# Reading a nanobody interface with a hemerythrin-like protein

Target, a hemerythrin-like domain-containing protein from Annelida: MGFDIPEPYCWDESFATFYKQIDDEHKGLFQGIFKCAGARSDAGALASLLSVVETHFKNEEKTMEEKNYSDLANHRTIHAKFVADLKALKTPLNDQNVNFAKEWLVNHIKGTDFKYKGKLD

Starting binder, a 118-residue nanobody: QVQLVESGGGLVQPGGSLRLSCAASGFTLMFYLTIWVRQAPGKGPEWIAYISFDGSTERDDSTKGRFTISRDNAKNTLYLQMTSLKPEDTALYYCARRDHGSRRLEYRGPGTQVTVSS

Modelled complex:
């Protein structure tokens, strides 16, 4: 249960959904979390991560809506919770904050996003 | 201190239902991958269902239609709703938490015994 966290923390081909816009945006999420992890007192890095996450979630949900993905409502709920969790974070980020964000993204892509592979065409 | 304490087990007839609870303290349950595991006498541990780091749930195929995992974040408590119980469900049921960056379930409770028998 669960999925391995890449070291260094970076997108690789095992995370491919095969939808180019989604995969490109996922790469940005990995980069945003990596920056926060390396600069735990940088409130600007955290704010940038939140912005990239919100934009990605809007884009991904729009695609799901346009393609009538059956699990969109659940996906929105999962996304909204993570946005709220990120908004509640304060710098300096502790180990729990950083590890949670790293685990969240990996498990969300491979556990939840992968369920839409082949269904957003 | 991280603690997980299970309750709700007991003796139940075949076809019956039980709801198990796992109260967590010392950490916020919803930020971790948490899981129900059972172990019958003479057998290795068998995972049943988990809630992932993103809040999504997964169930082992063999129990998919009978066992449902859920969580109450306000009470910091994990649940396992079991229905249509069978004698082969007799086991020690425990909850566990996966540590960040580890594949091992390093924190577990002592478990609650479920015995299904007429």

The site on the target has two parts: its N-terminal loop, Met1 to Ile5, and a helical face that mixes nonpolar residues (Ile78, Phe100, Trp104) with polar and charged ones (Asn99, Glu103, Asn107, His108, Thr112, Lys115). Numbering runs sequentially along each chain and follows no antibody scheme.

Nothing here is measured in a lab: structures and outcomes alike are computed. Each variant mutates the best binder so far, called the parent, and replaces it only if it ranks higher.

## The CDRs on the helical face

Variant 1. Binder Phe31, in CDR1, rests on target Phe100, and binder His100, in CDR3, lies against target Asn99 and Glu103. Were the binder to carry Phe31Leu + His100Leu, how would it fare?

Prediction: Likely worse than the parent. No reliable pose emerges. Losing two flat rings may spoil the fit, though the blame cannot be divided.

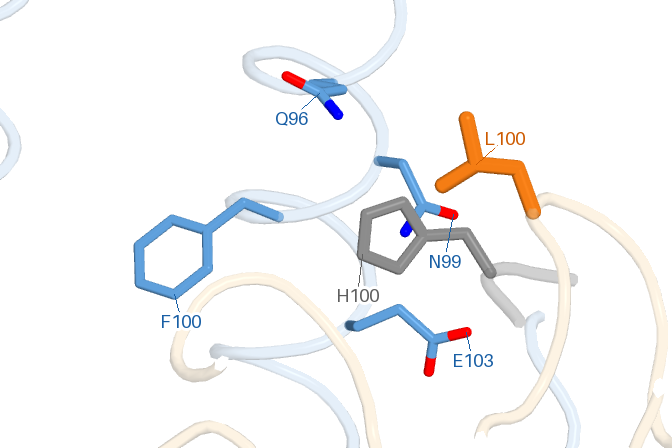
His100Leu beside target Gln96, Asn99, Phe100 and Glu103, with the old side chain gray, the new one orange and target residues blue. These views use one predicted model apiece and draw its polar contacts as dashes; the text counts only contacts that most of the models share.

Variant 2. Phe31Trp alone enlarges the ring that meets target Phe100. A colleague expects poorer binding; do you agree?

Prediction: Yes, binding is expected to weaken. The binder's placement becomes uncertain. Tryptophan is still aromatic, so its size or shape may be the difficulty.

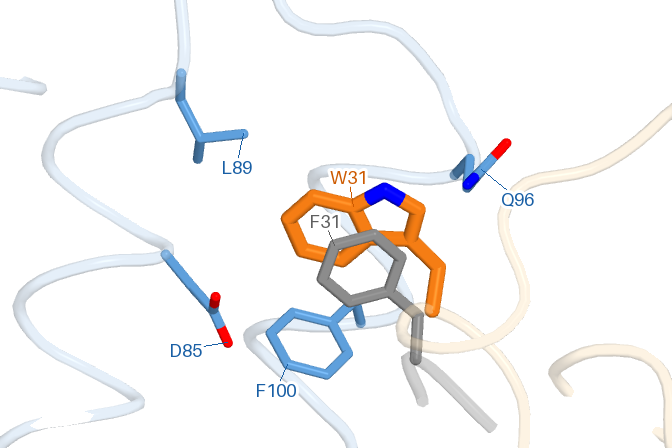
Phe31Trp near target Asp85, Leu89, Gln96 and Phe100.

Variant 3. In the binder's CDR2, Phe53 lies against target Glu103 and Asn107, and Ser56 hydrogen-bonds to target Thr112. Is Phe53Met + Ser56Thr likely to harm binding?

Prediction: Yes, likely harmful. The new contacts cannot be read reliably. Methionine swaps a rigid ring for a flexible chain and threonine adds a methyl branch; either could disturb the fit.

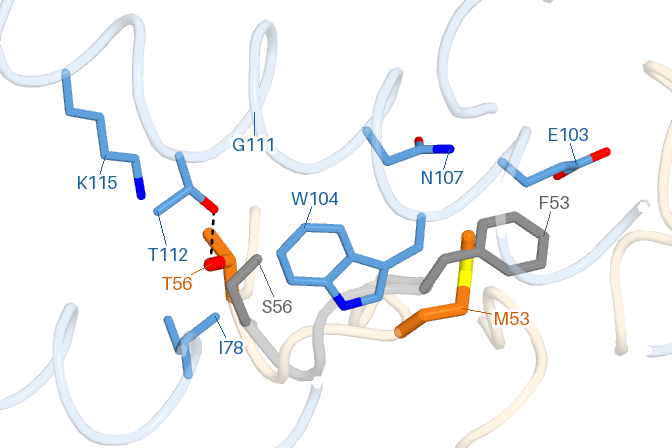
Phe53Met + Ser56Thr among target Ile78, Glu103, Trp104, Asn107 and Thr112.

Variant 4. Also in CDR2, binder Ser52 grazes target Asn107, and binder Glu58 forms a salt bridge with target Lys115. With Ser52Tyr + Glu58Asn, would you expect a stronger or weaker binder?

Prediction: Weaker. No dependable complex is found. Neutral asparagine cannot keep the charge pair, and tyrosine may need more room than serine leaves.

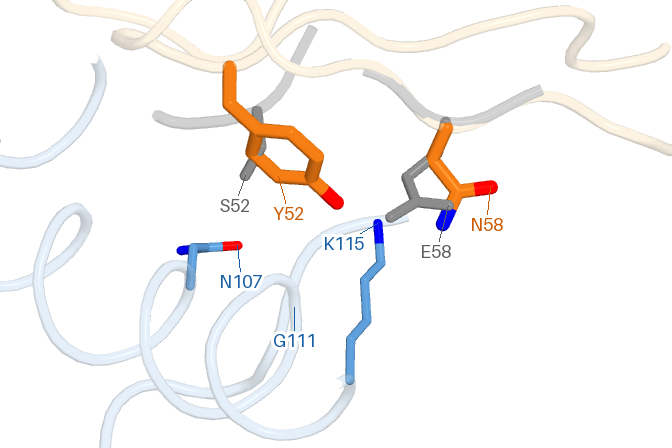
Ser52Tyr + Glu58Asn laid onto the parent's pose, with target Asn107, Gly111 and Lys115.

Variant 5. Phe31Trp + Glu58Gln alters the partners of target Phe100 and Lys115. How would it compare with the parent?

Prediction: Likely worse. The pose is unresolved. Glutamine removes a charge, but Phe31Trp is already unfavorable alone, so the salt bridge's worth remains unclear.

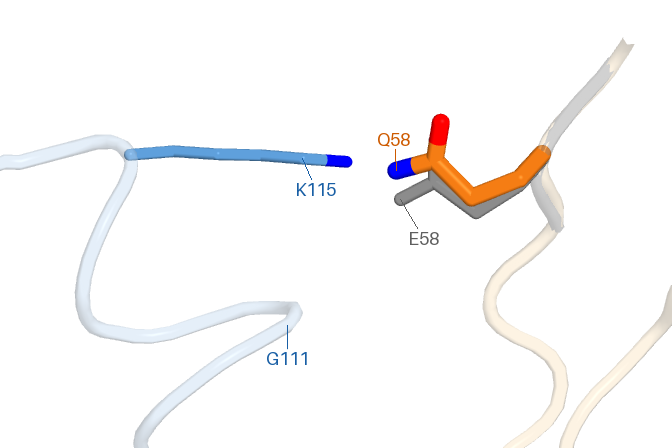
Glu58Gln laid onto the parent's pose, with target Gly111 and Lys115.

Variant 6. Binder Met30, in CDR1, brushes target Lys81 and Phe100. Binder Asp54, in CDR2, nestles against target Ile78, Trp104 and His108 and hydrogen-bonds to target His108 and Thr112. Would Met30Arg + Asp54Gly weaken predicted binding, as a colleague thinks?

Prediction: Yes, it ranks below the parent. No clear binding mode appears. Glycine removes a well-connected carboxylate, a plausible cause, although arginine may contribute.

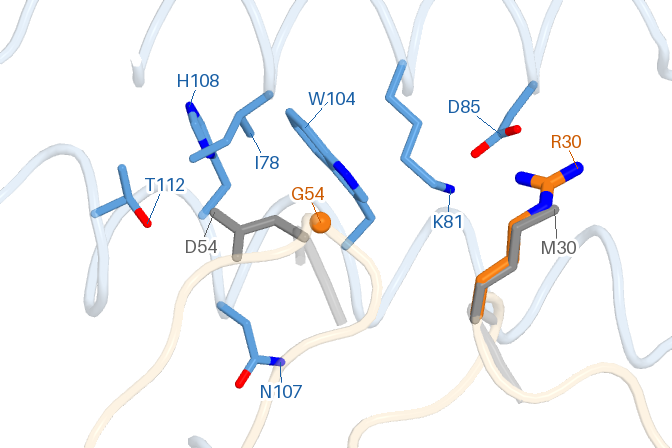
Met30Arg + Asp54Gly laid onto the parent's pose, with target Ile78, Lys81, Trp104, His108 and Thr112.

Variant 7. Binder Thr57, in CDR2, has no consistent target partner, while binder Phe31 meets target Phe100. Is Phe31Gln + Thr57Tyr likely to be harmful?

Prediction: Yes, probably. The binder cannot be placed with confidence. Polar glutamine may be a poor partner for a nonpolar ring; the tyrosine's effect is not separated.

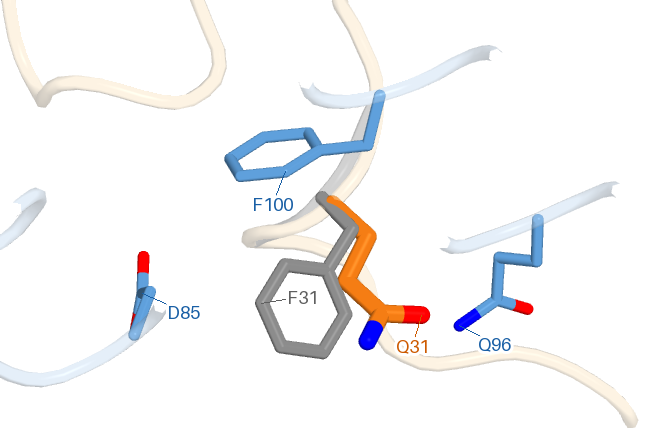
Phe31Gln laid onto the parent's pose, with target Asp85, Gln96 and Phe100.

## Around target Glu103

Variant 8. Binder Gly101, in CDR3, hydrogen-bonds through its backbone to target Glu103. Would you expect Gly101His to strengthen or weaken binding?

Prediction: Weaken it. There is no trustworthy pose. A side chain here may crowd the target or disfavor the backbone shape that makes the bond.

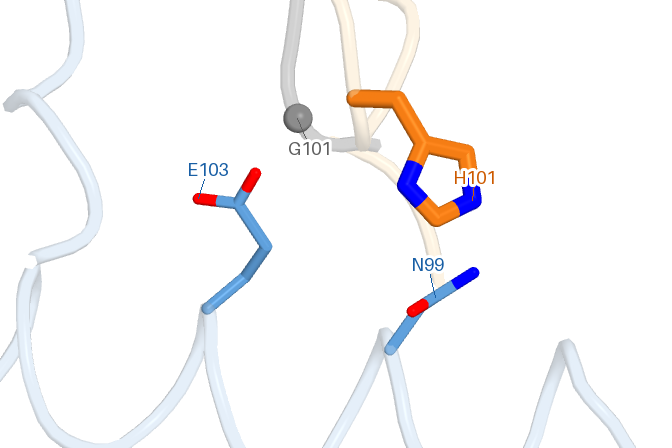
Gly101His laid onto the parent's pose, with target Asn99 and Glu103.

Variant 9. His100Met replaces the ring lying against target Asn99 and Glu103. How would this binder fare?

Prediction: Likely worse than the parent. Its contacts are uncertain. Like leucine earlier, methionine offers neither a ring nor a good hydrogen-bonding group, and this polar patch may want at least one.

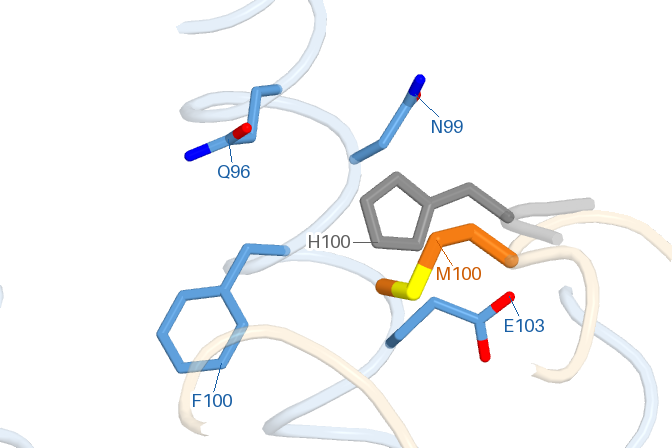
His100Met laid onto the parent's pose, with target Gln96, Asn99, Phe100 and Glu103.

Variant 10. Binder Leu29, in CDR1, makes no lasting target contact, while binder Phe53 meets target Glu103 and Asn107. A colleague expects Leu29Phe + Phe53Tyr to bind more poorly; what is your view?

Prediction: No, modelled binding is stronger, and both mutations enter the parent. Phe29 also lacks a steady partner, Tyr53 keeps the old ring's contacts, and binder His100 gains a hydrogen bond to target Glu103. A hydroxyl plausibly suits these polar neighbors, but this pair cannot assign the credit.

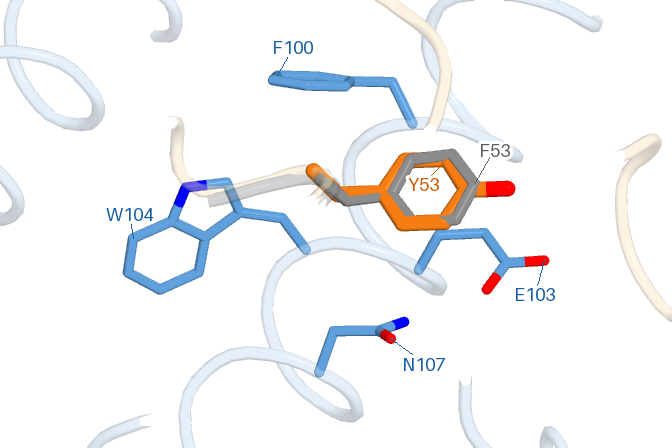
Phe53Tyr beside target Phe100, Glu103, Trp104 and Asn107.

Variant 11. In the binder's CDR3, Asp99 just reaches target Glu103. Binder His100 now touches target Ile5, Asn99, Lys102 and Glu103, hydrogen-bonding to the asparagine and glutamate. Is Asp99Lys + His100Tyr likely to hurt binding?

Prediction: No, likely very beneficial, and this becomes the parent. Tyr100 lies against target Asn99, Lys102 and Glu103 without histidine's hydrogen bonds, and binder Tyr53 gains contact with target Phe100. Lys99 only grazes target Glu103, forming no salt bridge. The broader ring may fit better, or the charge reversal may ease repulsion from the glutamate; neither is isolated.

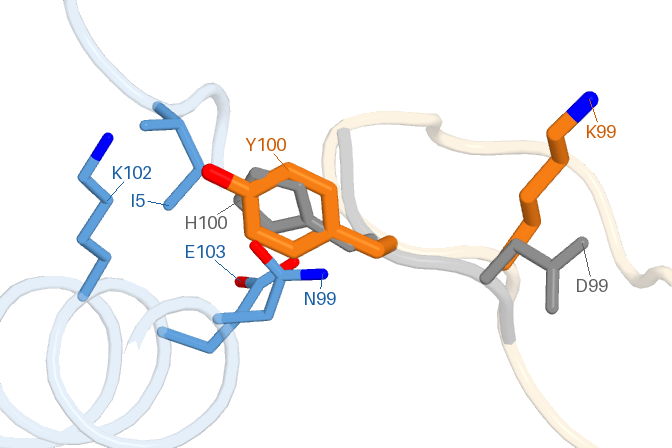
Asp99Lys + His100Tyr with target Ile5, Asn99, Lys102 and Glu103.

## Target Met1 and the neighboring helices

Variant 12. Binder Leu33 and Ile35, in CDR1, both press against target Met1. Would you expect Leu33His + Ile35Leu to give a stronger or weaker binder?

Prediction: Much weaker. No convincing pose remains. Histidine brings polarity to a greasy contact and leucine shifts a branch point, so either may upset the fit around methionine.

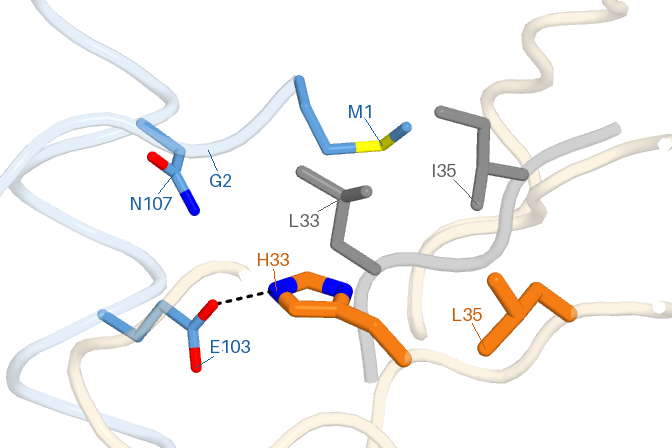
Leu33His + Ile35Leu with target Met1, Gly2, Glu103 and Asn107.

Variant 13. Binder Tyr32, in CDR1, skims target Gln96, while binder Asp54 sits by target Ile78 and Trp104 and hydrogen-bonds to target His108 and Thr112. How would Tyr32His + Asp54His fare?

Prediction: Likely far worse than the parent. The interface is unresolved. As with glycine at position 54, the missing carboxylate is a reasonable suspect, but again a second mutation clouds the case.

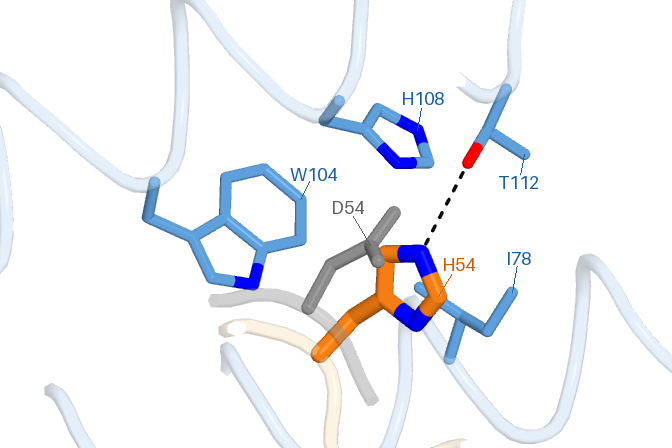
Asp54His with target Ile78, Trp104, His108 and Thr112.

Variant 14. Binder Tyr53 touches target Phe100, Glu103, Trp104 and Asn107, hydrogen-bonding to the glutamate. Binder Leu105, in CDR3, leans on target Met1. Do you share a colleague's expectation that Tyr53Met + Leu105Val binds more poorly?

Prediction: Yes, computed binding is far poorer. Met53 reaches the same neighbors without the hydrogen bond, and the shorter Val105 hardly reaches target Met1. Losing the polar ring, loosening the N-terminal contact, or both could be responsible.

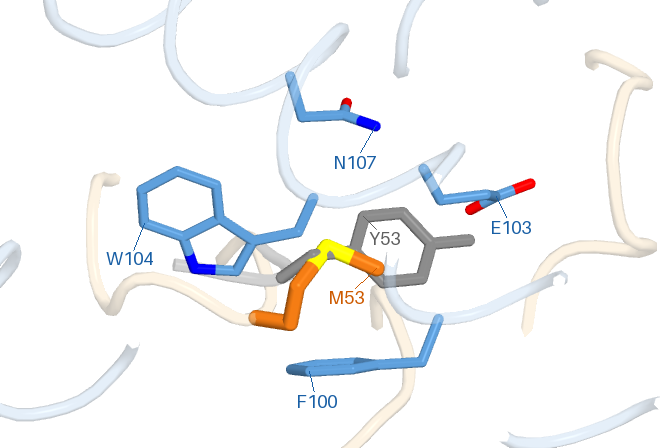
Tyr53Met beside target Phe100, Glu103, Trp104 and Asn107.

Variant 15. Binder Phe29 has no stable contact with the target. Is Phe29Leu, which restores the starting residue, likely to be harmful?

Prediction: No, likely beneficial, and leucine is carried forward. Leu29 has no steady partner either. Binder Trp47, in the framework, regains contact with target Met1, while binder Tyr53 loses its hydrogen bond to target Glu103. These contacts do not clearly explain the gain, which may be indirect.

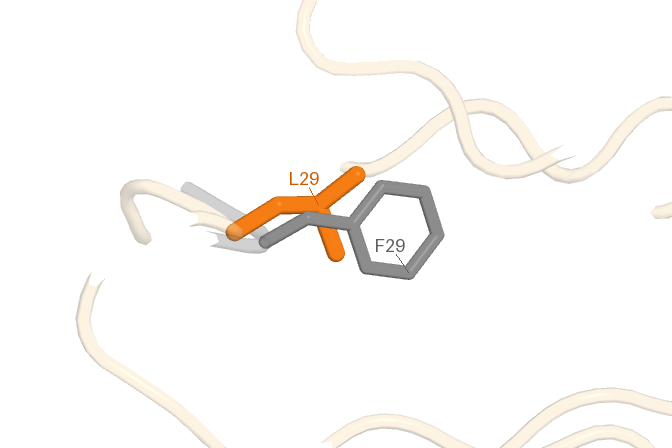
Phe29Leu, with no target residue close enough to draw.

Variant 16. Binder Ile35 rests on target Met1, and binder Ser52 lightly touches target Asn107. With Ile35Pro + Ser52Arg, would predicted binding be stronger or weaker?

Prediction: Far weaker. The binder finds no reliable position. Proline could distort the backbone beside target Met1, and arginine could be too bulky for serine's place.

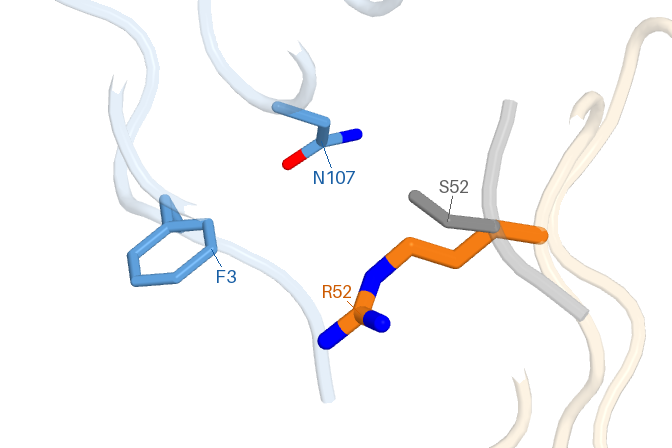
Ser52Arg near target Phe3 and Asn107.

## The CDR2 loop

Variant 17. Binder Tyr53 now lies against target Phe100, Glu103 and Asn107. Were the binder to carry Tyr53Phe, how would it fare?

Prediction: Likely far worse than the parent. Phe53 retains target Glu103 and Asn107 but loses target Phe100. This single mutation isolates the hydroxyl. Since the parent shows no hydrogen bond from it, its value may lie in extending or seating the ring.

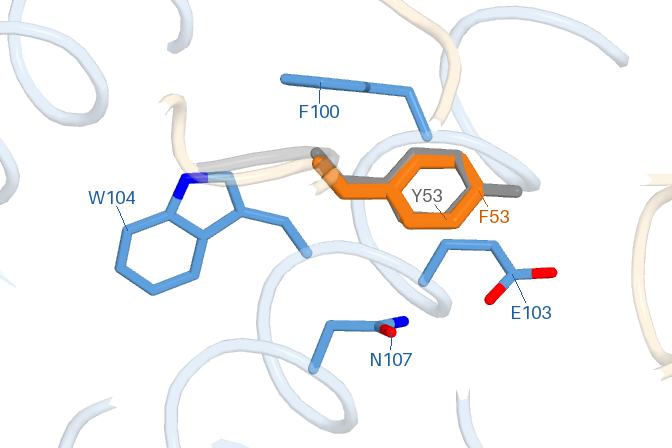
Tyr53Phe beside target Phe100, Glu103, Trp104 and Asn107.

Variant 18. Ser52Thr + Tyr53Lys replaces that same ring and the serine grazing target Asn107. A colleague expects weaker binding; would you?

Prediction: Yes, it is expected to be much weaker. The binder adopts a different pose, with Lys53 forming a salt bridge to target Glu13 and Thr52 making no steady contact. The new charge pair apparently cannot make up for the original fit.

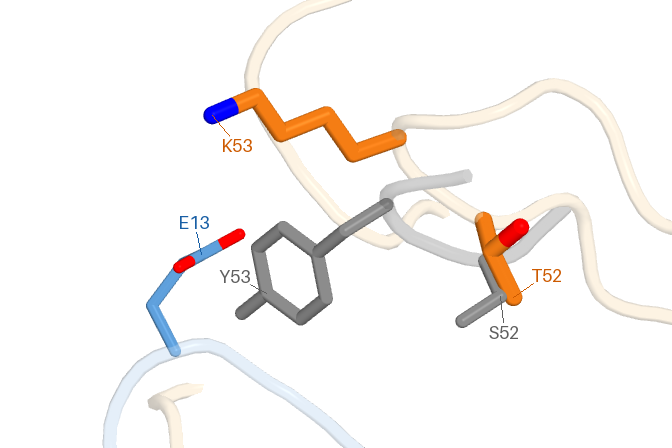
Ser52Thr + Tyr53Lys with target Glu13, the parent laid onto the variant's pose.

Variant 19. In this parent, binder Ser56 only brushes target Ile78 and Thr112. Is Ser56Gly likely to harm binding?

Prediction: Yes, likely very harmful. No dependable pose results. Such light contacts do not explain so large a loss; glycine may loosen the loop that presents binder Tyr53 and Asp54.

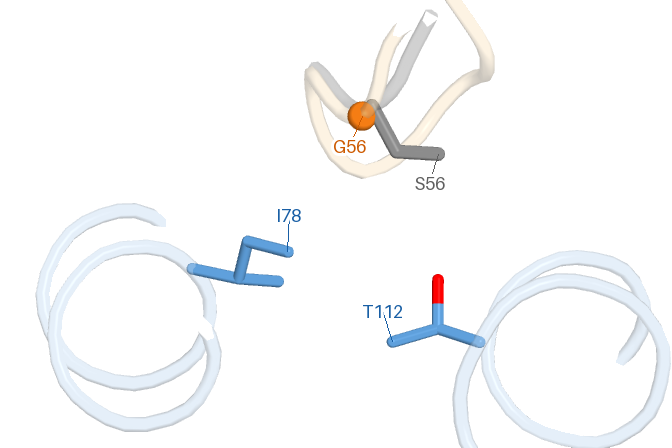
Ser56Gly near target Ile78 and Thr112.

## The whole interface

The best design, variant 15, differs from the start by Phe53Tyr + Asp99Lys + His100Tyr. It ranks far above the start, and its predicted interface is confident.

Its sequence: QVQLVESGGGLVQPGGSLRLSCAASGFTLMFYLTIWVRQAPGKGPEWIAYISYDGSTERDDSTKGRFTISRDNAKNTLYLQMTSLKPEDTALYYCARRKYGSRRLEYRGPGTQVTVSS

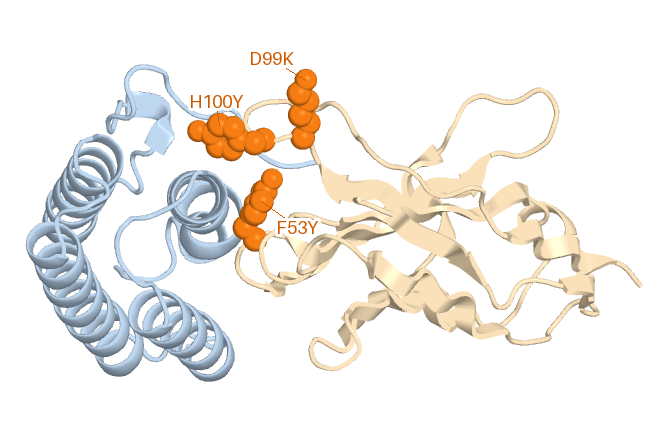
The final complex, with the target pale blue, the binder pale orange and side chains that differ from the start as orange spheres.

On the helical face, the predictions favor particular aromatic rings. Binder position 31 prefers phenylalanine against target Phe100, and position 53 prefers tyrosine across target Phe100, Glu103 and Asn107. Binder Tyr100, against target Asn99 and Glu103, is favored as a pair with binder Lys99.

At the target's N-terminus, they favor a nonpolar cradle for Met1, built from binder Leu33, Ile35, Trp47 and Tyr50. Binder Arg98 hydrogen-bonds to the backbone of target Met1 and Phe3 and forms a salt bridge with target Glu103, while binder Arg103 pairs with target Asp4. Neither arginine is varied, nor are binder Trp47 and Tyr50, so their roles rest on the modelled structure alone.

In CDR2, the predictions favor keeping the acids: binder Asp54 for target His108 and Thr112, and binder Glu58 for target Lys115, though both are mutated only alongside other positions. They also favor retaining the binder's small Ser56 and Gly101.

The predictions argue against tryptophan at binder position 31, flexible chains in place of the rings, and glycine at 56. Less certainly, they disfavor bulk at 52 and polar residues or proline around target Met1.